Designing a minibinder against a phage head-tail joining protein

The binder covered a patch of the phage head-tail joining protein made of several strands, their neighbouring loops and a bit of helix. This surface mixed nonpolar side chains with arginines and accessible backbone groups. No binding was measured: all structures and outcomes described here were computational predictions.

Target sequence: MAGGRLSDRIRVQRMVREGSTITGWADLELTPGVPLVLWADMNETPGGDTTVGGRQEAARQATIRLRATMPAYQVEASDRIVARGAVWKIRGAPAQSEARADVLVIACEEWVQPPDFGD

Starting binder, 83 residues: GEVKISNDADDVVEDEDGNKYPKYIVKYGKLTAELVYFDDDDGDYYRLIIDKKDASEEDVEIVKKKIEEIIELLNQRLEIEIN

Co-folded model of the target and the binder:
């Protein structure tokens, strides 16, 4: 595996709508009745602090790498990741690694105050 | 009832390099089975391992058909082992 072991369990959540209203986030299923289960290599950016206005603001950054397989391809840019006790926004579309075509790379940023929708 | 598919977070398949892969638990009546995802050189596939014990052949067939339907919808390969 590129740079690490697939030892991080990640959950993927997708927005739920009722009519025109977003009512929350729910765990993405591989297909109805079958959970989407992903094990990945998650690397947080060391010293990823962002200084704004002379104060340190920390929105943690992370790169998630997993095998480029059919379950992994279900993840979309509008989804969010739940991992390591935090919720992460996906930045951009998940993409195959330039170095390894069998690795899917998801860049993400911690959602410091995620919406209270969903589980 | 119905065929139920769940994931037990403690149950994984681990390869020689320590990579973890998902393992699903499949239940129907007395019948318990495991559905395990594998990644090999020829591509991905799923393996359904049915522990028949005292279950009827009819129950085994119900589980097989349900899993075959799901895996076909996912356009994936499926191997079936009955113990």
């Amino acid at each position: 595996m590129a740079g690490g072991r697939l030892s991080d369990r990640i959950r993927v959540q997708r927005m739920v709508r009722e009519g025109s209203t977003i009512t929350g986030w729910a765990d993405l299923e591989l297909t109805p009745g079958v959970p989407l289960v992903l094990w990945a290599d998650m690397n947080e950016t060391p010293g990823g602090d962002t200084t704004v206005g002379g104060r340190q603001e920390a929105a943690r950054q992370a790169t998630i790498r997993l095998r480029a397989t059919m379950p992994a391809y279900q993840v979309e840019a509008s989804d969010r990741i739940v991992a390591r006790g935090a919720v992460w926004k996906i930045r951009g579309a998940p993409a195959q690694s330039e170095a390894r075509a069998d690795v899917l790379v998801i860049a993400c940023e911690e959602w410091v105050q995620p919406p209270d929708f969903g589980d | 009832g119905e065929v139920k598919i769940s994931n037990d977070a403690d149950d994984v398949v681990e390869d020689e390099d320590g990579n973890k892969y998902p393992k699903y638990i499949v239940k129907y009546g007395k019948l318990t089975a495991e559905l395990v995802y594998f990644d090999d050189d020829d591509g991905d596939y799923y393996r359904l391992i049915i522990d028949k014990k005292d279950a009827s052949e009819e129950d085994v067939e119900i589980v097989k058909k349900k899993i075959e339907e799901i895996i076909e919808l996912l356009n994936q390969r499926l191997e079936i082992e009955i113990n």

At the start, binder I5, Y24 and I70 gathered around target V34, while binder V12 and K20 lay against target W39. Binder N19 and K20 hydrogen-bonded to the backbone of target L6, and binder Y37, D39, D44 and L74 covered the region around target R67, T69 and M70. All mutations were in the binder, and each variant was built on and compared with the current lead, the best design up to that point.

Variant 1. V12Y changed a valine on the binder's second strand that rested against target W39. With this mutation, predicted binding was greatly enhanced, and the variant became the current lead. The tyrosine still lay on W39, and its ring probably offered the tryptophan a broader surface than valine could. Nearby, binder P22 reached W39 and binder N7 gained a backbone hydrogen bond to target R9, although a few packing contacts elsewhere were lost.

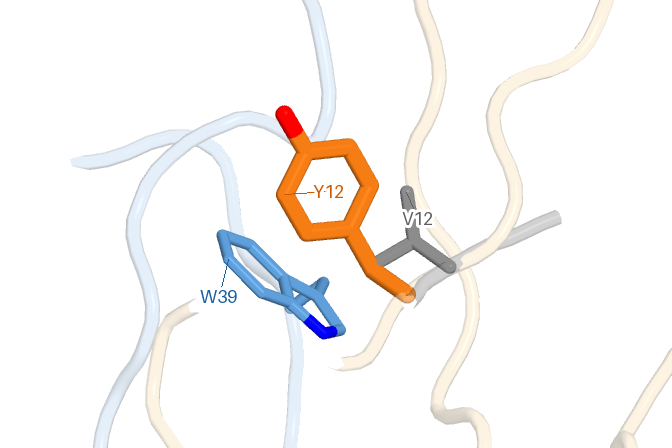
V12Y beside target W39, with the old side chain in gray, the new one in orange and the target in blue. Here and below, any dashes link polar atoms that lie close in one sampled model; the text goes by what most predictions agree on, which may be fewer bonds.

Variant 2. D44E lengthened an acidic residue on the fifth strand that touched target T69 and hydrogen-bonded to the backbone of target M70. The computed verdict was an improved binder, and E44 was carried forward. Glutamate made the same contacts, so these did not explain the gain. Its extra methylene may have let it reach the backbone with less strain.

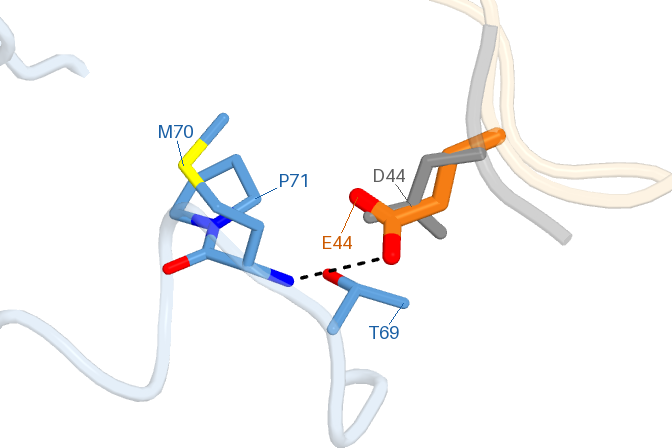
D44E with target T69, M70 and P71.

Variant 3. Y12M replaced the tyrosine lying on target W39. Predicted affinity worsened sharply, and the lead kept Y12. Methionine still touched the tryptophan, but the backbone hydrogen bond from binder N7 to target R9 disappeared. Since both valine and methionine fared far worse than tyrosine, nonpolar contact alone seemed insufficient, and a flat, rigid ring was probably the better match.

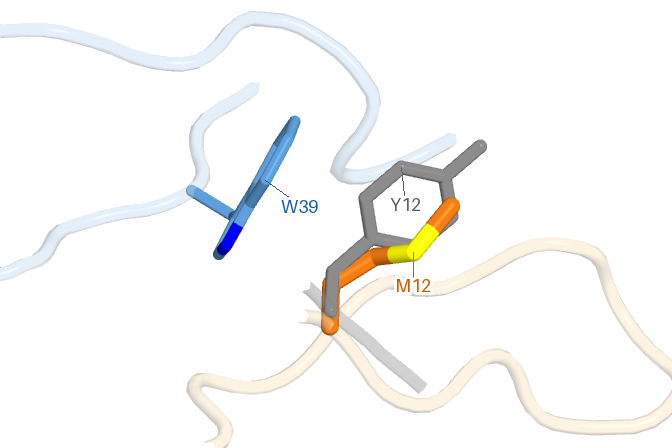
Y12M beside target W39.

Variant 4. D8Y altered a loop aspartate that only grazed target R9. Binding was predicted to stay about the same, so the lead was unchanged. Tyrosine was just as marginal to the interface, and a new backbone hydrogen bond between binder D17 and target R5 brought no evident benefit. Position 8 probably sat too far out for its chemistry to matter much.

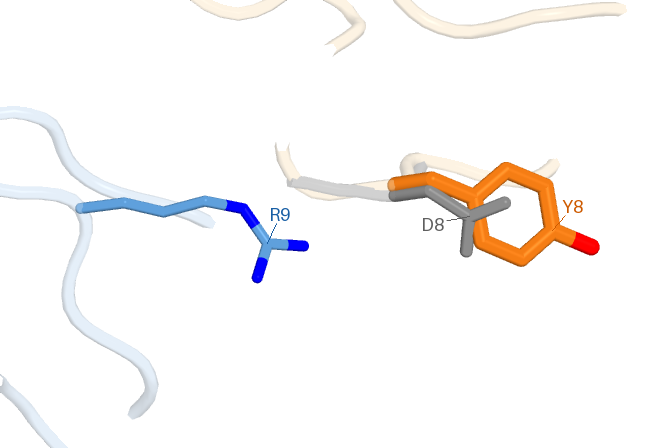
D8Y near target R9.

Variant 5. N19D+P22T changed two residues on the third strand. N19 had packed against target L6 and hydrogen-bonded to its backbone, while P22 had rested on target W39. The model's verdict was a better binder, and both mutations entered the lead. D19 kept the L6 contacts, T22 formed a hydrogen bond to the backbone of target V37, and binder Y37 regained its packing on target T69. Threonine can donate hydrogen bonds where proline cannot, and aspartate may have suited the arginine-rich surroundings, but neither mutation was tested alone.

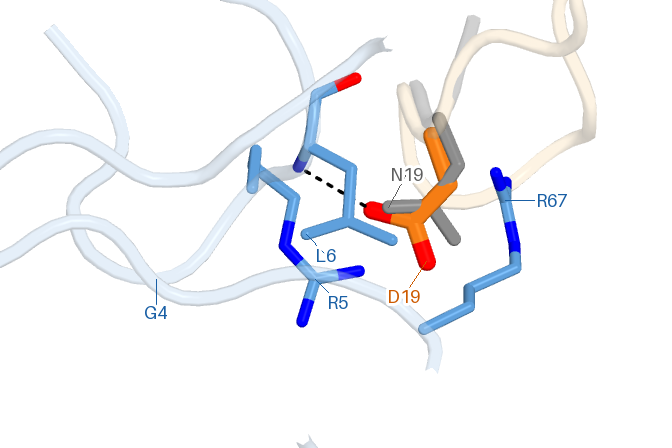
N19D, from N19D+P22T, with target G4, R5, L6 and R67.

Variant 6. N7W+D17F put aromatic rings into two loops. N7 had made two hydrogen bonds to target R9 and touched target V37, and D17 had a backbone hydrogen bond to target R5. Modelled affinity fell steeply, and the pair was discarded. W7 spread over target R9, R11, P35 and V37 without the asparagine's hydrogen bonds, F17 hardly reached R5, and binder I5 lost its contact with target V34. Extra bulk apparently could not replace well-placed polar contacts, though the blame could not be divided between the mutations.

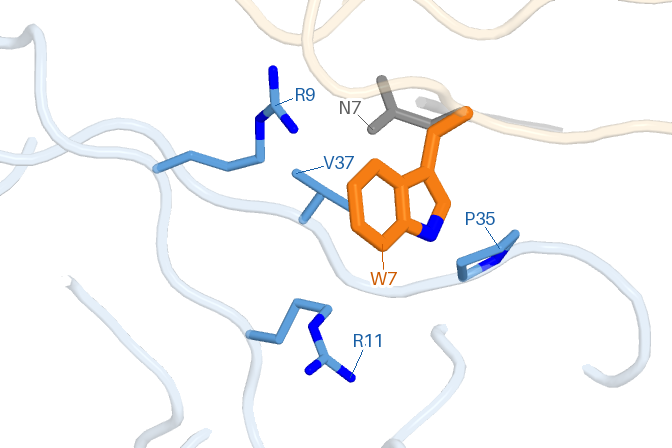
N7W, from N7W+D17F, with target R9, R11, P35 and V37.

Variant 7. Y21R replaced a third-strand tyrosine that lay against target R67. With arginine in place, binding was expected to be roughly maintained, and the lead stood. The mutation brought two positive charges close together, but binder D15 and D39 formed salt bridges with R67, which may have offset the repulsion. Binder Y37 also lost its hydrogen bond to target T69, with no apparent net cost.

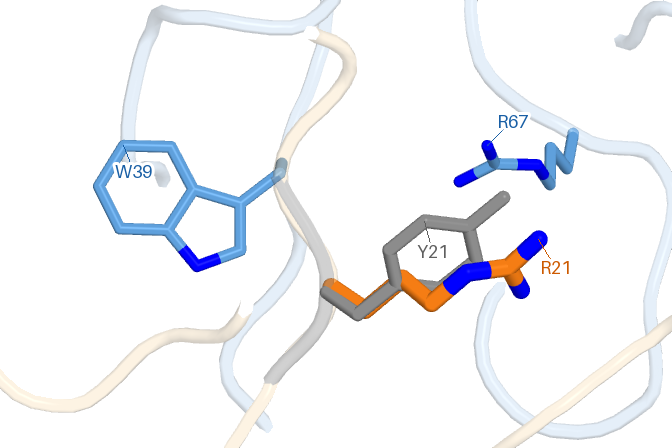
Y21R with target W39 and R67.

Variant 8. L74P changed a leucine in the binder's helix that packed against target L30 and M70. The predicted result was an impaired binder, so L74 stayed. Proline made no consistent contact with the target, and binder Y37 and D39 lost contacts with target T69 and R67, respectively. Removing the leucine probably left a nonpolar patch uncovered, and proline, which lacks a backbone NH, may also have disturbed the helix.

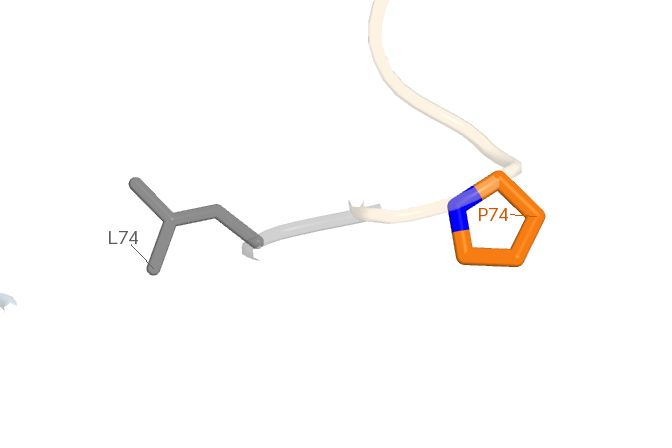
L74P, with the old binder laid onto the new pose and no target residue close enough to be drawn.

Variant 9. D8E lengthened the loop aspartate at the fringe of target R9. Computed affinity was essentially unchanged, and the lead retained D8. Even with its longer reach, glutamate only brushed the arginine and formed no salt bridge. An opposite charge nearby was apparently of little use without the geometry for the two to pair.

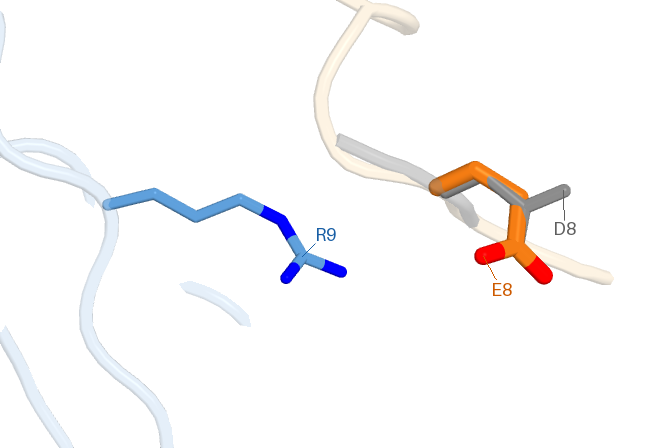
D8E near target R9.

Variant 10. A9S added a hydroxyl to the next loop residue, an alanine in faint contact with target R9 and W39. Predicted binding held about level, and the mutation was not adopted. Serine remained equally peripheral, and binder D39 came away from target R67 without obvious penalty. The hydroxyl seemed to find no partner on the target.

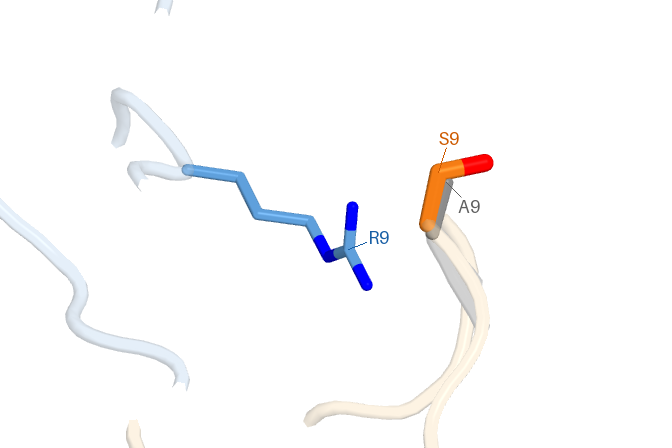
A9S near target R9.

Variant 11. I5Q replaced a first-strand isoleucine that packed against target V34. The computed verdict was a severely impaired binder, and the lead kept I5. The model could not place this variant on the target with confidence, so no new contacts could be read from it. Plausibly, a polar amide disrupted the nonpolar cluster that binder I5, Y24 and I70 formed around V34, or the strand needed its branched residue for support.

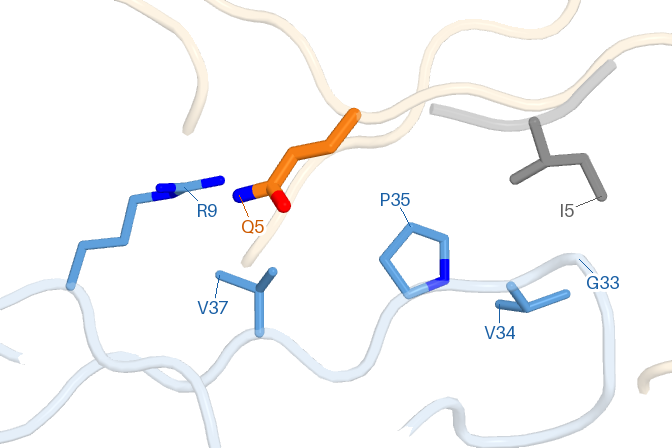
I5Q, with the variant laid onto the earlier design's pose, beside target R9, G33, V34, P35 and V37.

Variant 12. D39L removed the charge from a fourth-strand aspartate that touched target R67 and T69. Affinity was predicted to be about the same, leaving the lead as it was. Leucine, which resembles aspartate in shape, touched the same two residues, while binder Y37 lost its packing on T69. The starting design's salt bridge between D39 and R67 was already absent in the lead, which may explain why the charge was dispensable.

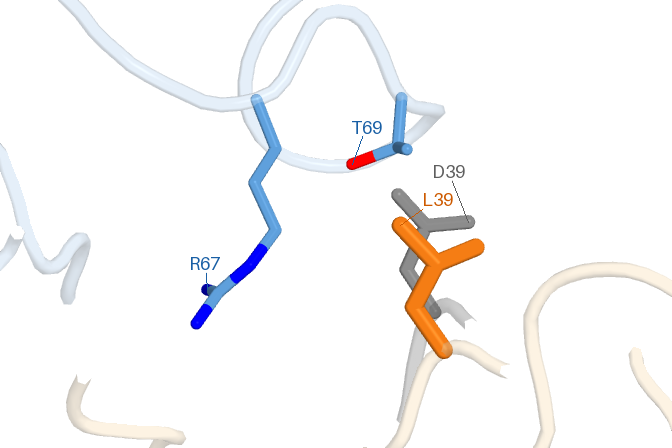
D39L with target R67 and T69.

Variant 13. L74Y put a ring in place of the helix leucine lying on target L30 and M70. With this change, modelled binding was reduced, and the variant was set aside. Tyrosine kept both contacts, reached target T31 and hydrogen-bonded to the backbone of L30. However, binder Y37 and D39 lost the same contacts as with L74P. Similar losses were tolerated in other variants, so the cause was uncertain, but leucine's size and shape may simply have fitted best.

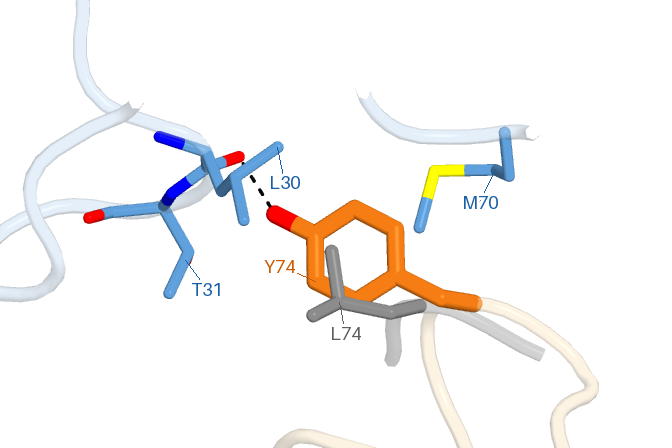
L74Y with target L30, T31 and M70.

Variant 14. Y21L exchanged the tyrosine on target R67 for an aliphatic residue. The prediction was an equivalent binder, and the lead did not change. Leucine left R67 and only skimmed target W39. Binder K20 lost its backbone hydrogen bond to R67, and binder Y37 its hydrogen bond to target T69. Together with Y21R, this suggested that the ring at position 21 contributed little.

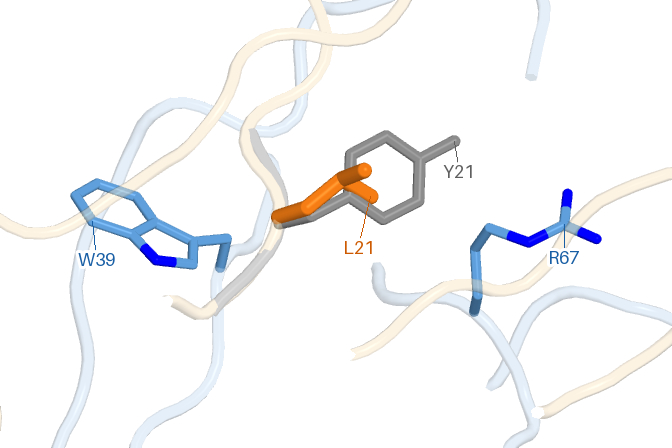
Y21L with target W39 and R67.

Variant 15. D19Y+D39Q replaced two aspartates. D19 had packed on target L6 and hydrogen-bonded to its backbone, while D39 had touched target R67 and T69. Predicted affinity dropped heavily, and neither mutation was kept. Q39 preserved its contacts. Y19 lay against target R5, L6 and R67 but lacked the hydrogen bond, and the backbone pairing between binder K20 and L6 also broke. Because position 39 had tolerated leucine, the bulky Y19 was the likelier culprit, although it was not tested alone.

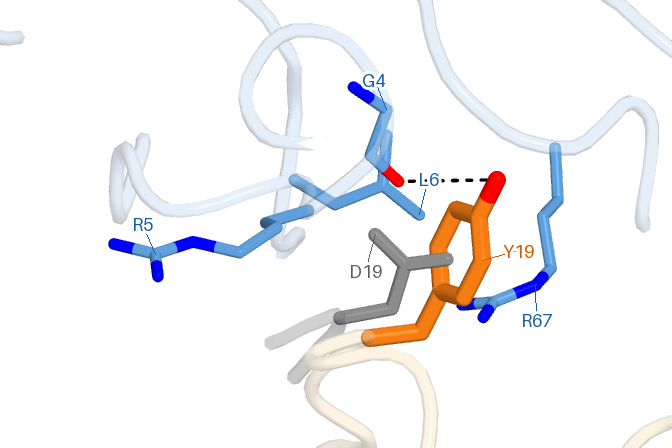
D19Y, from D19Y+D39Q, with target G4, R5, L6 and R67.

Variant 16. N7E+Y21E introduced two acids. N7 had hydrogen-bonded to target R9 and touched target V37, and Y21 had rested on target R67. With both applied, binding was predicted to weaken, so the lead stood. E7 formed a salt bridge with R9 and E21 another with R67, but the asparagine's hydrogen bonds were gone. Exposed salt bridges often barely repay the cost of shedding water. The tolerance of position 21 pointed toward N7E as the cause, without proving it.

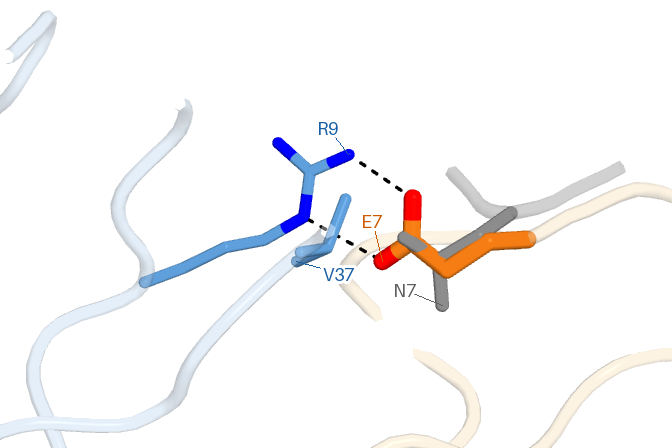
N7E, from N7E+Y21E, with target R9 and V37.

Variant 17. D17Y+T22M changed the loop aspartate whose backbone bonded to target R5 and the threonine that bonded to the backbone of target V37. The model's verdict was a much poorer binder, and both mutations were dropped. Y17 had no stable target contact, and M22 packed on V37 without the hydrogen bond. Binder Y21 gained a hydrogen bond to target R67, while binder K20 and Y37 each lost one. Losing the polar anchors at 17 and 22 probably hurt, but their separate effects were unknown.

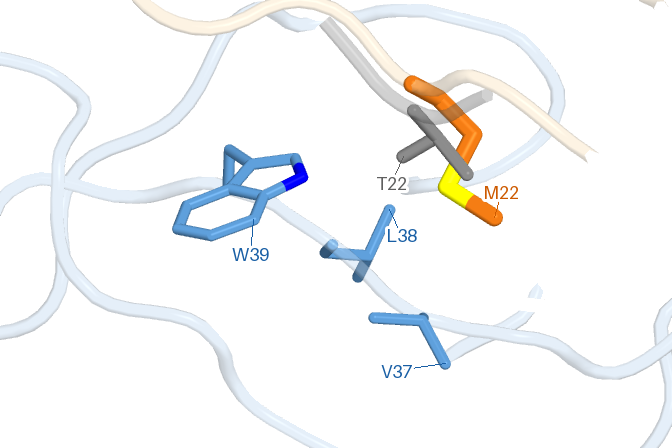
T22M, from D17Y+T22M, with target V37, L38 and W39.

The best design overall was variant 5, carrying V12Y+N19D+P22T+D44E. It was predicted to bind far better than the starting design, with a confidently modelled interface.

Final sequence: GEVKISNDADDYVEDEDGDKYTKYIVKYGKLTAELVYFDDDDGEYYRLIIDKKDASEEDVEIVKKKIEEIIELLNQRLEIEIN

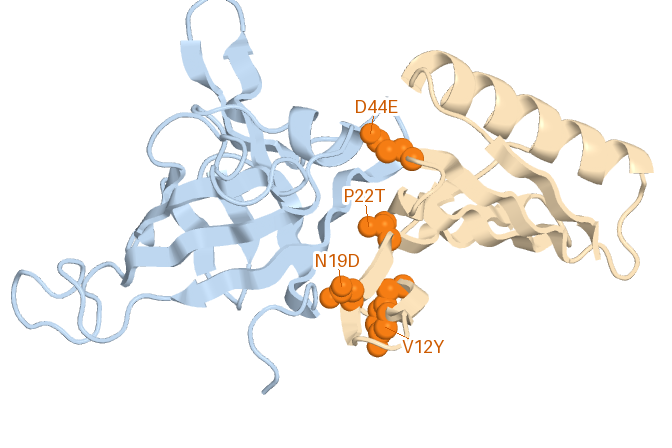
The final complex, with the target in pale blue, the binder in pale orange and the side chains that differ from the start as orange spheres.

Against this target, the predictions favored well-fitted packing at three sites: tyrosine at binder position 12 on target W39, isoleucine at 5 on target V34, and leucine at 74 on target L30 and M70. Glutamate was preferred to aspartate at 44, beside target T69 and M70. Binder K20, Y24, Y37 and I70 also sat in the interface, but were never varied.

The predictions also favored compact polar residues making hydrogen bonds: binder N7 to target R9, and binder D17, D19 and T22 to target R5, L6 and V37, respectively. That evidence came only from paired mutations. Binder positions 8, 9, 21 and 39 tolerated the single changes tried. The changes to avoid, by these predictions, were glutamine at 5, valine or methionine at 12, proline or tyrosine at 74, and trading the hydrogen-bonding residues for bulk or for salt bridges to the target's arginines.